# An antibody Fv against a DUF6922 protein: design review

A loop proline, flanked by a phenylalanine and a glutamate, sits at the center of this site on a DUF6922 domain-containing protein from Bacteroidota. Both chains of the starting antibody Fv pack against it. All structures and binding outcomes here come from prediction, not measurement.

Target sequence: MKKLRNSSQKPNLHPKFFWDTDIDKLDWQKAYLAVIARIIERGGQDEIDEIVYFYGYKKVIKAIRDEIHFLPDYAIDDALKFFPELEKEKMHCYLNRKDKPYHWI

Starting design: VH: EVQLVQSGAEVKKPGESLKISCKGSGYSDTYFVIAWVRQMPGKGLEWMGMIFMDTSKTRYSPSFQGQVTISADKSITTAYLQWSSLKASDTAMYYCARLPSPYSFYLEYWGQGTLVTVSS VL: DIVMTQTPLSSPVTLGQPASISCRSSQSPDRRLSQQGLSWLQQRPGQPPRLLIYKVSNRASGVPDRFSGSGAGTDFTLKISRVEAEDVGVYYCMQRDGVPFTFGGGTKVEIK

The two are predicted to dock like this:
Amino acid sequence: MKKLRNSSQKPNLHPKFFWDTDIDKLDWQKAYLAVIARIIERGGQDEIDEIVYFYGYKKVIKAIRDEIHFLPDYAIDDALKFFPELEKEKMHCYLNRKDKPYHWI
Amino acid sequence: EVQLVQSGAEVKKPGESLKISCKGSGYSDTYFVIAWVRQMPGKGLEWMGMIFMDTSKTRYSPSFQGQVTISADKSITTAYLQWSSLKASDTAMYYCARLPSPYSFYLEYWGQGTLVTVSS
Amino acid sequence: DIVMTQTPLSSPVTLGQPASISCRSSQSPDRRLSQQGLSWLQQRPGQPPRLLIYKVSNRASGVPDRFSGSGAGTDFTLKISRVEAEDVGVYYCMQRDGVPFTFGGGTKVEIK
């Protein structure tokens, strides 16, 4: 399958993932951290494929590893399953929570 | 056209080292992954591990961790599978196969195989 | 680790008749991680494996439409609607959950 980034349009994602957002006014390029985090938390493989298509693999990997500050524990585990190149011990969202109380945010 | 061409058959003695190769061609993308798969005589397929060609990061099956080394030379689009000390039980066909992307769930293209025979 | 169990181990089939191969995963996949990661390989005698079906039901390039894949959860099926002589070989299911790829044990299709 040929994957081409489509930076001039919105990603093909069902509105149900963004019930709390005015998606018609969302800047999908500027909001990439929030969108990626949301899809890691709530999406399946089709949504993962879509964010990689729309944002690009390197941007998605960098976001998960270096830029997203928080993911719940299950979503960290799911990110590792979706993207086997990731290393849990190098992910900012994991390292920031490694020695802190469970309820810390 | 994507091709994976593996090095030729090897006949070795126990205790010898060996490095076999898998050279890719026909694709300009630098972000692909090469997996190594063992097939023992008369048996099924076993995933050994994989290498992310862009970064040289490796992931190993628990069954093969510490038993083999997977490496790459990105400049010639070649992946390697290496033993420091072969055993008779390493006698098998070894395939390389390619993932279409670093997060793919399937092995799209396969090499022709390299038969390794380890006997006294 | 996921264990993939294939049945039958051997499927002798009369030319032109259907064949059905089952693959069962030892773990119920997380609904979010989609069972769409299941693929089928064909290995003809003396040849390397070749991708047949990916993402459960998508035929790889050049694969005839007599091959179809289906399934959900832990249970997946490869069907050959009308077996031809060239379909002789061993068929493997394959899945990835995280890092390791896991192969089924194989099903040999042969002409009786």

Numbering is sequential along each chain. Binder residues carry a VH or VL label, and unlabelled residues belong to the target. Each step is compared with the reference, the best design so far.

## VH Tyr31 to Gly and VH Arg59 to Gly

These changes are predicted to hurt binding severely. In the reference, VH Tyr31 in CDR-H1 hydrogen-bonds to Lys58, while VH Arg59 in CDR-H2 bonds to the backbone of Pro84, Glu85 and Leu86. The variant cannot be placed reliably, plausibly because glycine has no side chain to do either job.

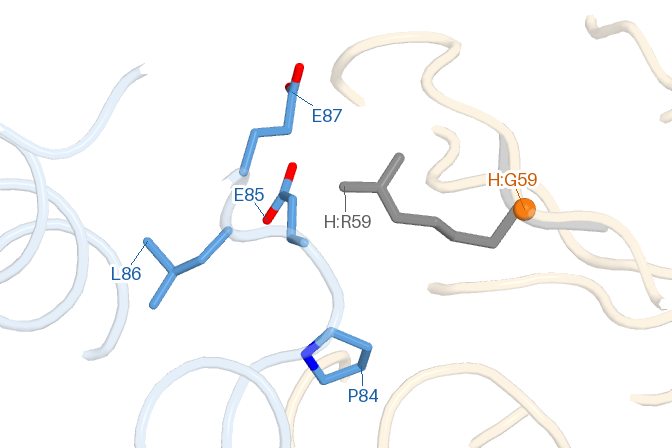
VH Arg59 to Gly is overlaid on the reference pose, with the old side chain gray, the new residue orange, and target Pro84, Glu85, Leu86 and Glu87 blue. Here and below, any dashes link polar atoms that lie close in one sampled model; some don't hold up in repeat predictions, and the text doesn't count them.

## VH Met50 to Tyr and VH Arg59 to Leu

This pair greatly weakens modelled binding, leaving no dependable pose. VH Met50 in CDR-H2 rests against Pro84, where tyrosine may be too bulky. Leucine, meanwhile, cannot supply the arginine's hydrogen bonds.

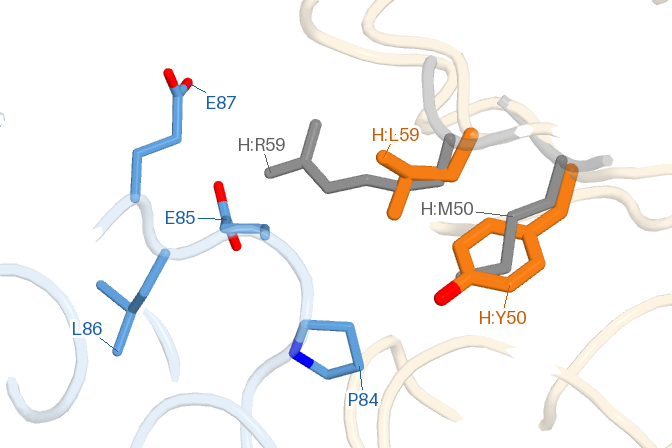
VH Arg59 to Leu and VH Met50 to Tyr appear beside target Pro84 through Glu87.

## VH Met50 to Val and VL Asp97 to Glu

With these changes in place, predicted binding is weaker than for the reference. Valine shortens the side chain touching Pro84, and glutamate lengthens the CDR-L3 acid that pairs with Lys81. Reach may therefore matter, although the variant's placement is too uncertain to tell.

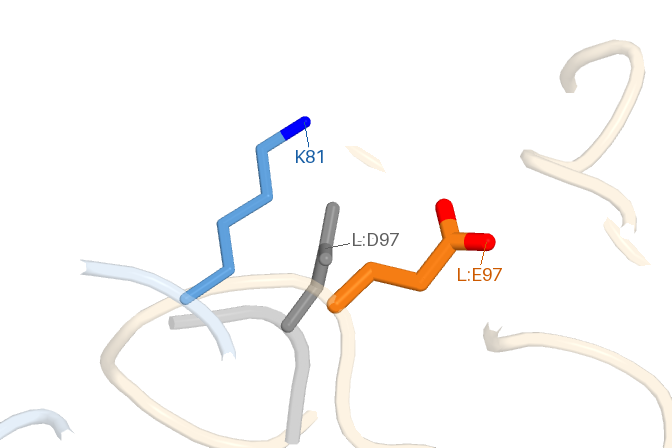
VL Asp97 to Glu is shown with target Lys81.

## VH Lys57 to Tyr and VL Lys55 to Tyr

The computed outcome is a strongly destabilized complex with no trustworthy pose. VH Lys57 in CDR-H2 forms a salt bridge with Glu87, as VL Lys55 in CDR-L2 does with Asp49. Neutral tyrosines probably leave these target acids poorly matched.

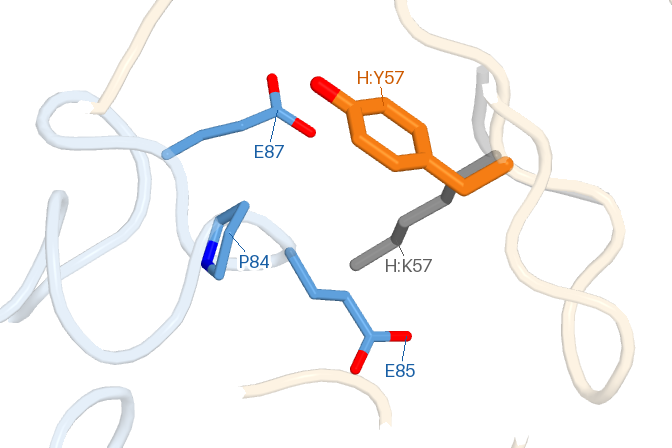
VH Lys57 to Tyr is shown near target Pro84, Glu85 and Glu87.

## VH Tyr103 to Asp and VL Arg32 to Gly

This step is predicted to hurt binding badly. VH Tyr103 in CDR-H3 lies against Val52, Tyr57 and Phe83, a hydrophobic patch ill suited to aspartate. VL Arg32 in CDR-L1 bonds to the backbone of Ile40, Glu41 and Gly43 and pairs with Asp78. Either loss could explain why no convincing complex emerges.

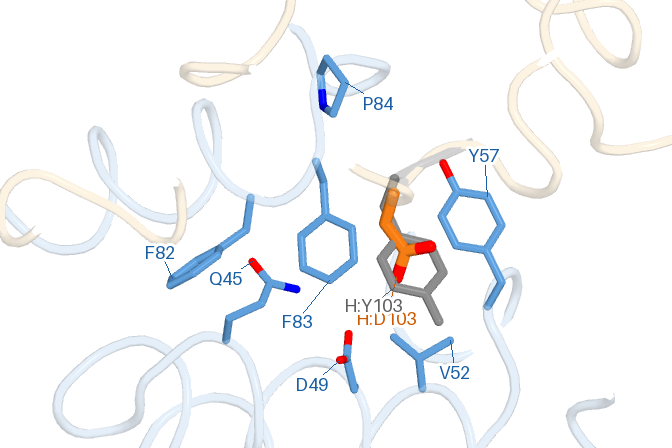
VH Tyr103 to Asp is overlaid on the reference pose near target Val52, Tyr57 and Phe83.

## VH Phe52 to Tyr and VH Thr55 to Gly

These CDR-H2 changes reduce modelled binding and leave the pose in doubt. In the reference, VH Phe52 covers Pro84 and Glu85, and VH Thr55 hydrogen-bonds to Glu85. Tyrosine keeps the ring, so the cost may come from its added hydroxyl or from losing the threonine's.

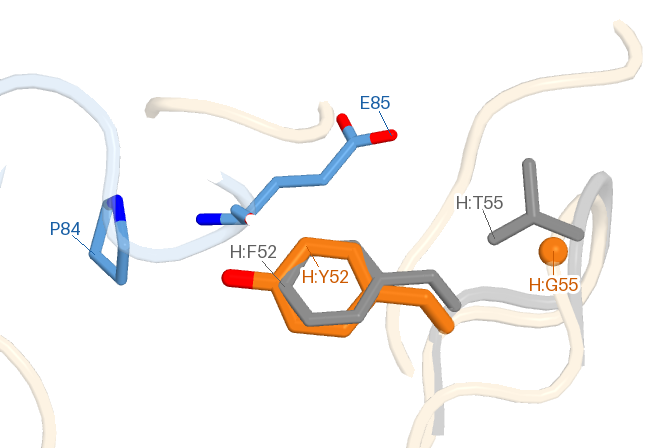
VH Phe52 to Tyr and VH Thr55 to Gly appear with target Pro84 and Glu85.

## VH Phe52 to Leu and VL Leu33 to Lys

With this pair in place, expected binding is far weaker. The aromatic cover on Pro84 is removed, and a CDR-L1 leucine that touches Lys81 and Phe82 becomes charged. Without a reliable structure, the contacts cannot say which matters more.

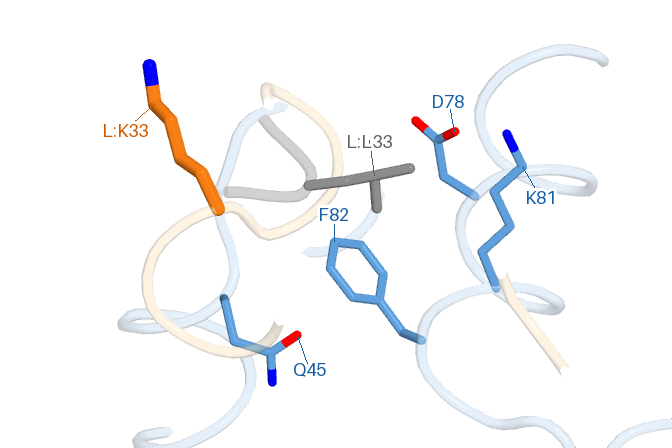
VL Leu33 to Lys is overlaid on the reference pose near target Asp78, Lys81 and Phe82.

## VH Phe52 to Asn and VH Tyr103 to His

The predicted outcome is a much less stable complex of uncertain geometry. Both aromatic residues become smaller and more polar, which probably suits neither Pro84 nor the patch around Val52.

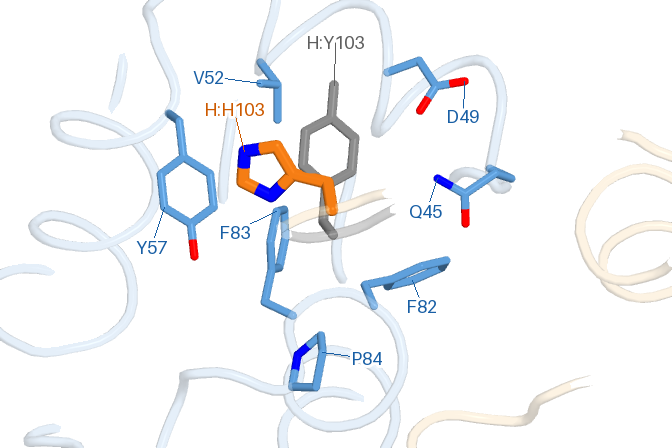
VH Tyr103 to His is overlaid on the reference pose beside target Val52, Tyr57 and Phe83.

## VH Phe52 to Asp and VL Arg32 to Lys

These changes are computed to hurt binding sharply, and no pose is well supported. Aspartate would put negative charge beside Glu85. Lysine keeps the charge that attracts Asp78, but likely cannot reproduce arginine's spread of backbone hydrogen bonds. The starting design is still the reference.

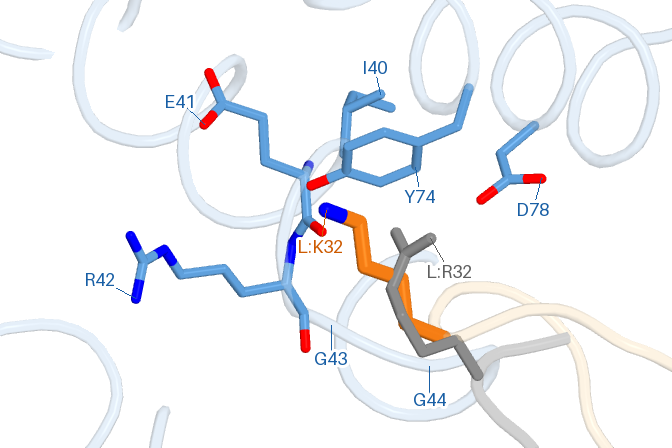
VL Arg32 to Lys is overlaid on the reference pose near target Ile40, Glu41, Gly43 and Asp78.

## VH Thr55 to Ser and VL Leu33 to Arg

This pair greatly helps predicted binding and becomes the reference. Serine preserves the hydrogen bond to Glu85. Arginine keeps the leucine's packing against Lys81 and Phe82 and adds a salt bridge to Asp78, despite the like charge of Lys81. Elsewhere, VH Lys57 trades packing on Glu85 for a bond to its backbone, VH Tyr103 bonds to Asp49, VL Gln36 meets Gln45, and VL Val99 leaves Pro84.

The new bridge is a plausible cause, but neither change is tested alone. Lysine at the same position belongs to a much poorer variant, so either charge is insufficient or its partner change masks the benefit.

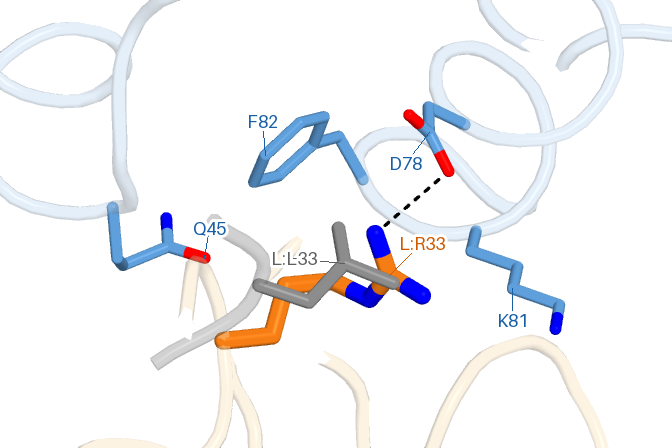
VL Leu33 to Arg is shown with target Gln45, Asp78, Lys81 and Phe82.

## VH Tyr103 to Thr and VH Phe105 to Leu

With these CDR-H3 changes in place, modelled binding is about the same, and the reference stays. Threonine retains contact with Ile48 and Phe83, gives up Val52, Tyr57 and Asp49, and bonds to Gln45 through its backbone. Leucine touches Gln45 as phenylalanine does. New contacts from VH Tyr31 to Tyr57 and VL Lys55 to Asp46 may offset the losses, so the tyrosine appears replaceable here.

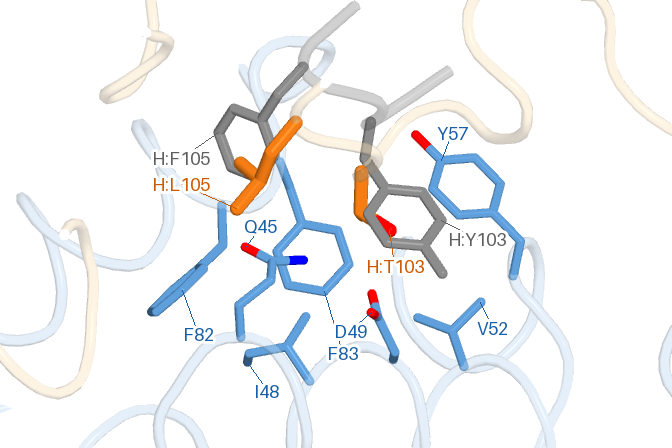
VH Tyr103 to Thr and VH Phe105 to Leu appear among target Gln45, Ile48, Val52, Tyr57 and Phe83.

## VH Lys57 to Val and VL Arg33 to Leu

The computed outcome is a less stable complex, so neither change is kept. Valine touches Glu85 but loses the Glu87 salt bridge. Leucine still lies against Lys81 and Phe82 but loses the bridge to Asp78. This suggests that packing alone does not replace charge pairing.

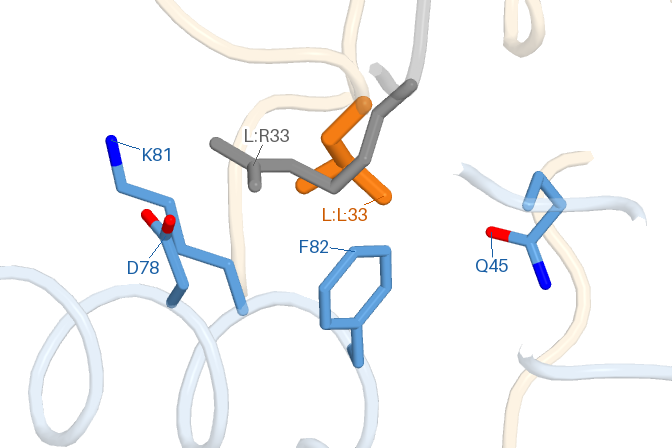
VL Arg33 to Leu is shown beside target Asp78, Lys81 and Phe82.

## VH Tyr31 to Glu and VL Asp97 to Trp

This step is predicted to hurt binding and is dropped. Glutamate could in principle pair with Lys58, yet it only grazes that residue and Tyr57, losing the tyrosine's hydrogen bond. Tryptophan gives up the Lys81 salt bridge and finds no lasting contact in return.

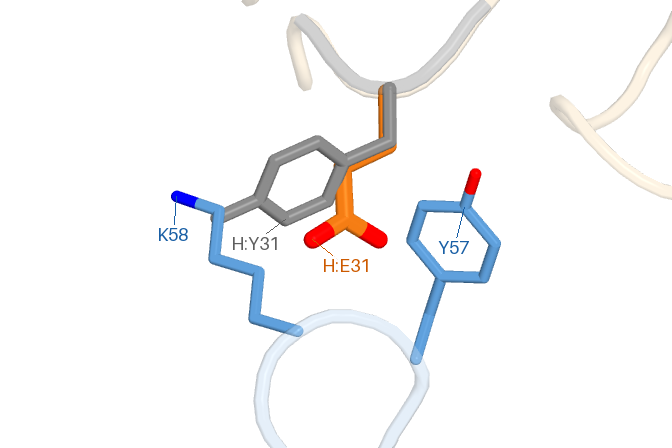
VH Tyr31 to Glu is shown with target Tyr57 and Lys58.

## VH Ser104 to His and VH Phe105 to Leu

These CDR-H3 changes help modelled binding, and both enter the reference. Serine has no consistent target contact, whereas histidine rests against Asp49 and hydrogen-bonds to it. Leucine meets Pro84 instead of Gln45. The gain comes despite lost hydrogen bonds from VH Lys57, VH Tyr103 and VL Arg96. The same leucine appears in the earlier neutral pair, which hints at a role for histidine without isolating it.

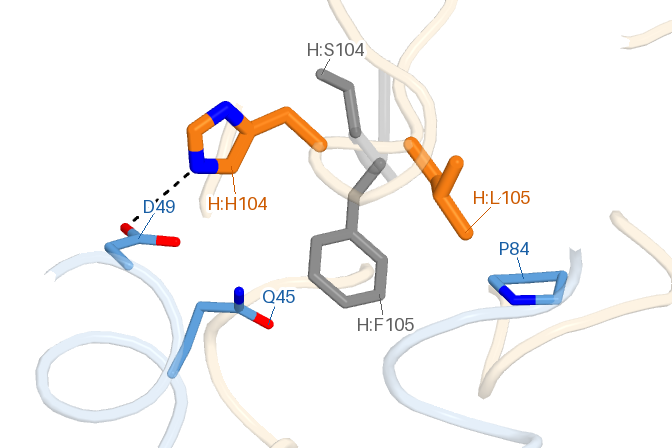
VH Phe105 to Leu and VH Ser104 to His appear with target Gln45, Asp49 and Pro84.

## VH Phe52 to Lys and VL Arg96 to Glu

With this pair in place, predicted binding is far weaker than for the reference. The Fv docks differently: lysine pairs with Asp20, away from Pro84 and Glu85, and the CDR-L3 glutamate pairs with Arg42, whereas the arginine only brushes Lys81. The new salt bridges apparently do not repay the loss of the original fit.

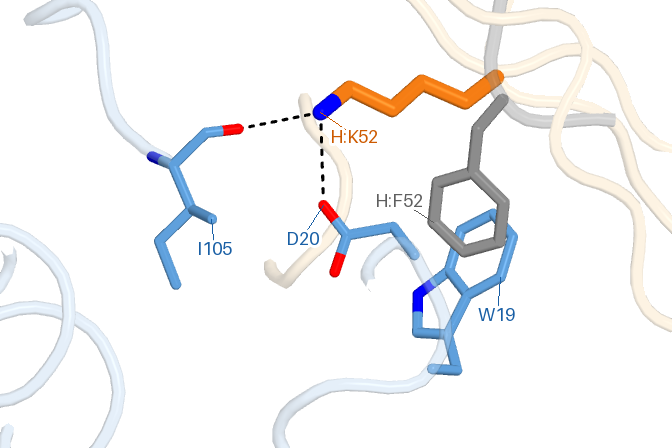
VH Phe52 to Lys is shown near target Trp19, Asp20 and Ile105, with the old binder overlaid on the new pose.

## VH His104 to Pro and VL Arg33 to Thr

The expected outcome is a destabilized complex. Proline abandons Asp49, while threonine bonds to Lys81 and touches Phe82 but loses Asp78. The pose shifts, bringing VL Arg31 to Asp78 and VH Met50 to Pro84, seemingly without making up the difference.

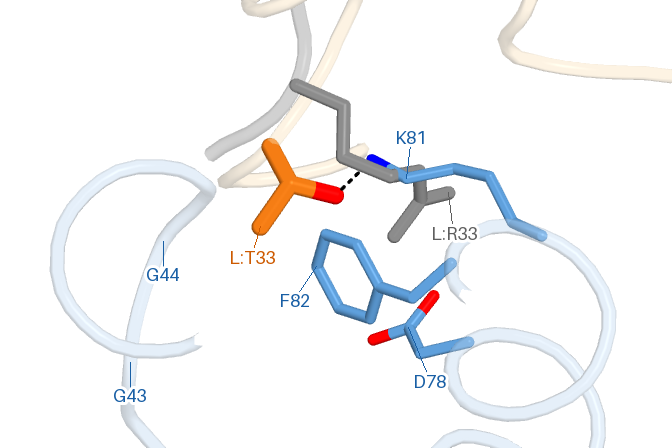
VL Arg33 to Thr is shown near target Asp78, Lys81 and Phe82.

## VH Ser55 to Phe and VH Leu105 to Arg

These changes are predicted to hurt binding heavily. Phenylalanine removes the hydroxyl that bonds to Glu85, and arginine brings charge to a nonpolar contact with Pro84. Crowding is also possible, but the pose is too uncertain to show it.

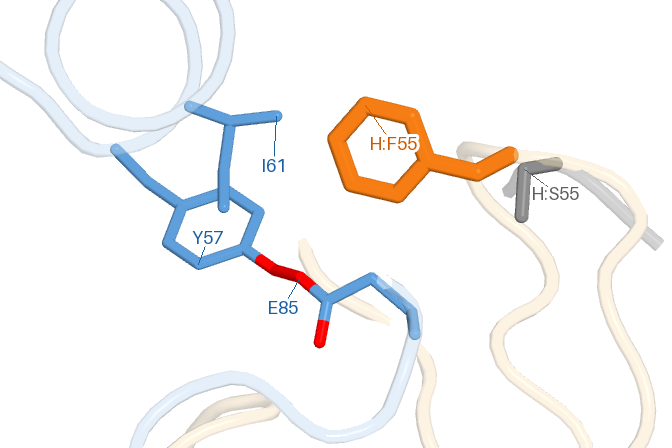
VH Ser55 to Phe is shown with target Tyr57, Ile61 and Glu85.

## VH Arg59 to Lys and VH Pro102 to Tyr

This pair greatly weakens computed binding. Lysine keeps the backbone bonds to Pro84 and Leu86 but misses Glu85. In CDR-H3, tyrosine retains the proline's contact with Tyr57 and also touches Glu85. These modest differences do not explain so large a drop, though lost loop rigidity might contribute.

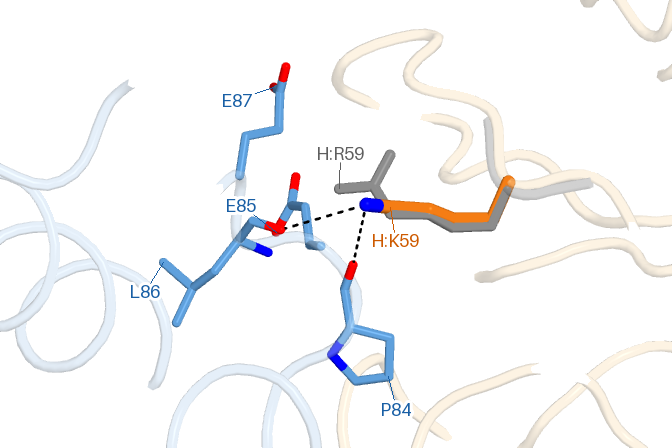
VH Arg59 to Lys is shown beside target Pro84 through Glu87.

## The resulting design and what the target wants

The best design carries VH Thr55 to Ser, VH Ser104 to His, VH Phe105 to Leu and VL Leu33 to Arg. It is predicted to bind far better than the start, with a confidently modelled interface.

Final design: VH: EVQLVQSGAEVKKPGESLKISCKGSGYSDTYFVIAWVRQMPGKGLEWMGMIFMDSSKTRYSPSFQGQVTISADKSITTAYLQWSSLKASDTAMYYCARLPSPYHLYLEYWGQGTLVTVSS VL: DIVMTQTPLSSPVTLGQPASISCRSSQSPDRRRSQQGLSWLQQRPGQPPRLLIYKVSNRASGVPDRFSGSGAGTDFTLKISRVEAEDVGVYYCMQRDGVPFTFGGGTKVEIK

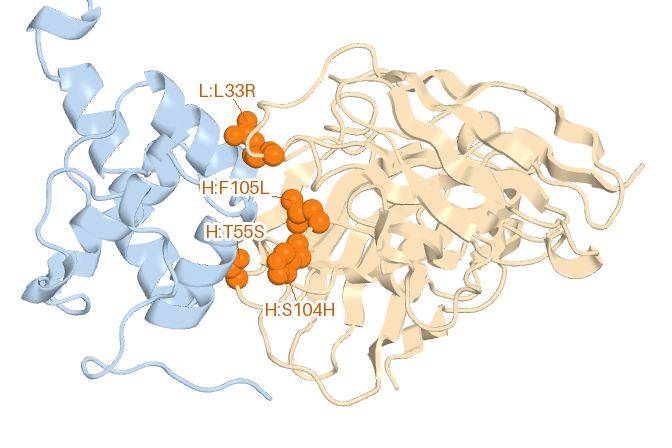
The whole final complex shows the target in pale blue, the binder in pale orange and the changed side chains as orange spheres.

Because changes come in pairs, preferences at single positions remain inferences. Around the Pro84 loop, the predictions favor nonpolar cover from VH Phe52 and VH Leu105, backbone hydrogen bonds from VH Arg59, a small hydroxyl from VH Ser55 facing Glu85, and VH Lys57 opposite Glu87. Near Asp78 they favor VL Arg32 and VL Arg33, with the short acid VL Asp97 pairing with Lys81. They also favor a hydrogen-bonding partner for Asp49, such as VH His104, and packing against Tyr57 and Lys58 from VH Tyr31, joined at Tyr57 by VH Pro102.

The position of VH Tyr103 tolerates threonine in the pairing tried, but variants with aspartate or histidine there fare poorly. Overall, the predictions argue against removing the ring over Pro84, trading salt bridges for neutral packing, putting bulk in place of the hydroxyl at Glu85, and treating lysine as a substitute for an arginine that holds the target's backbone.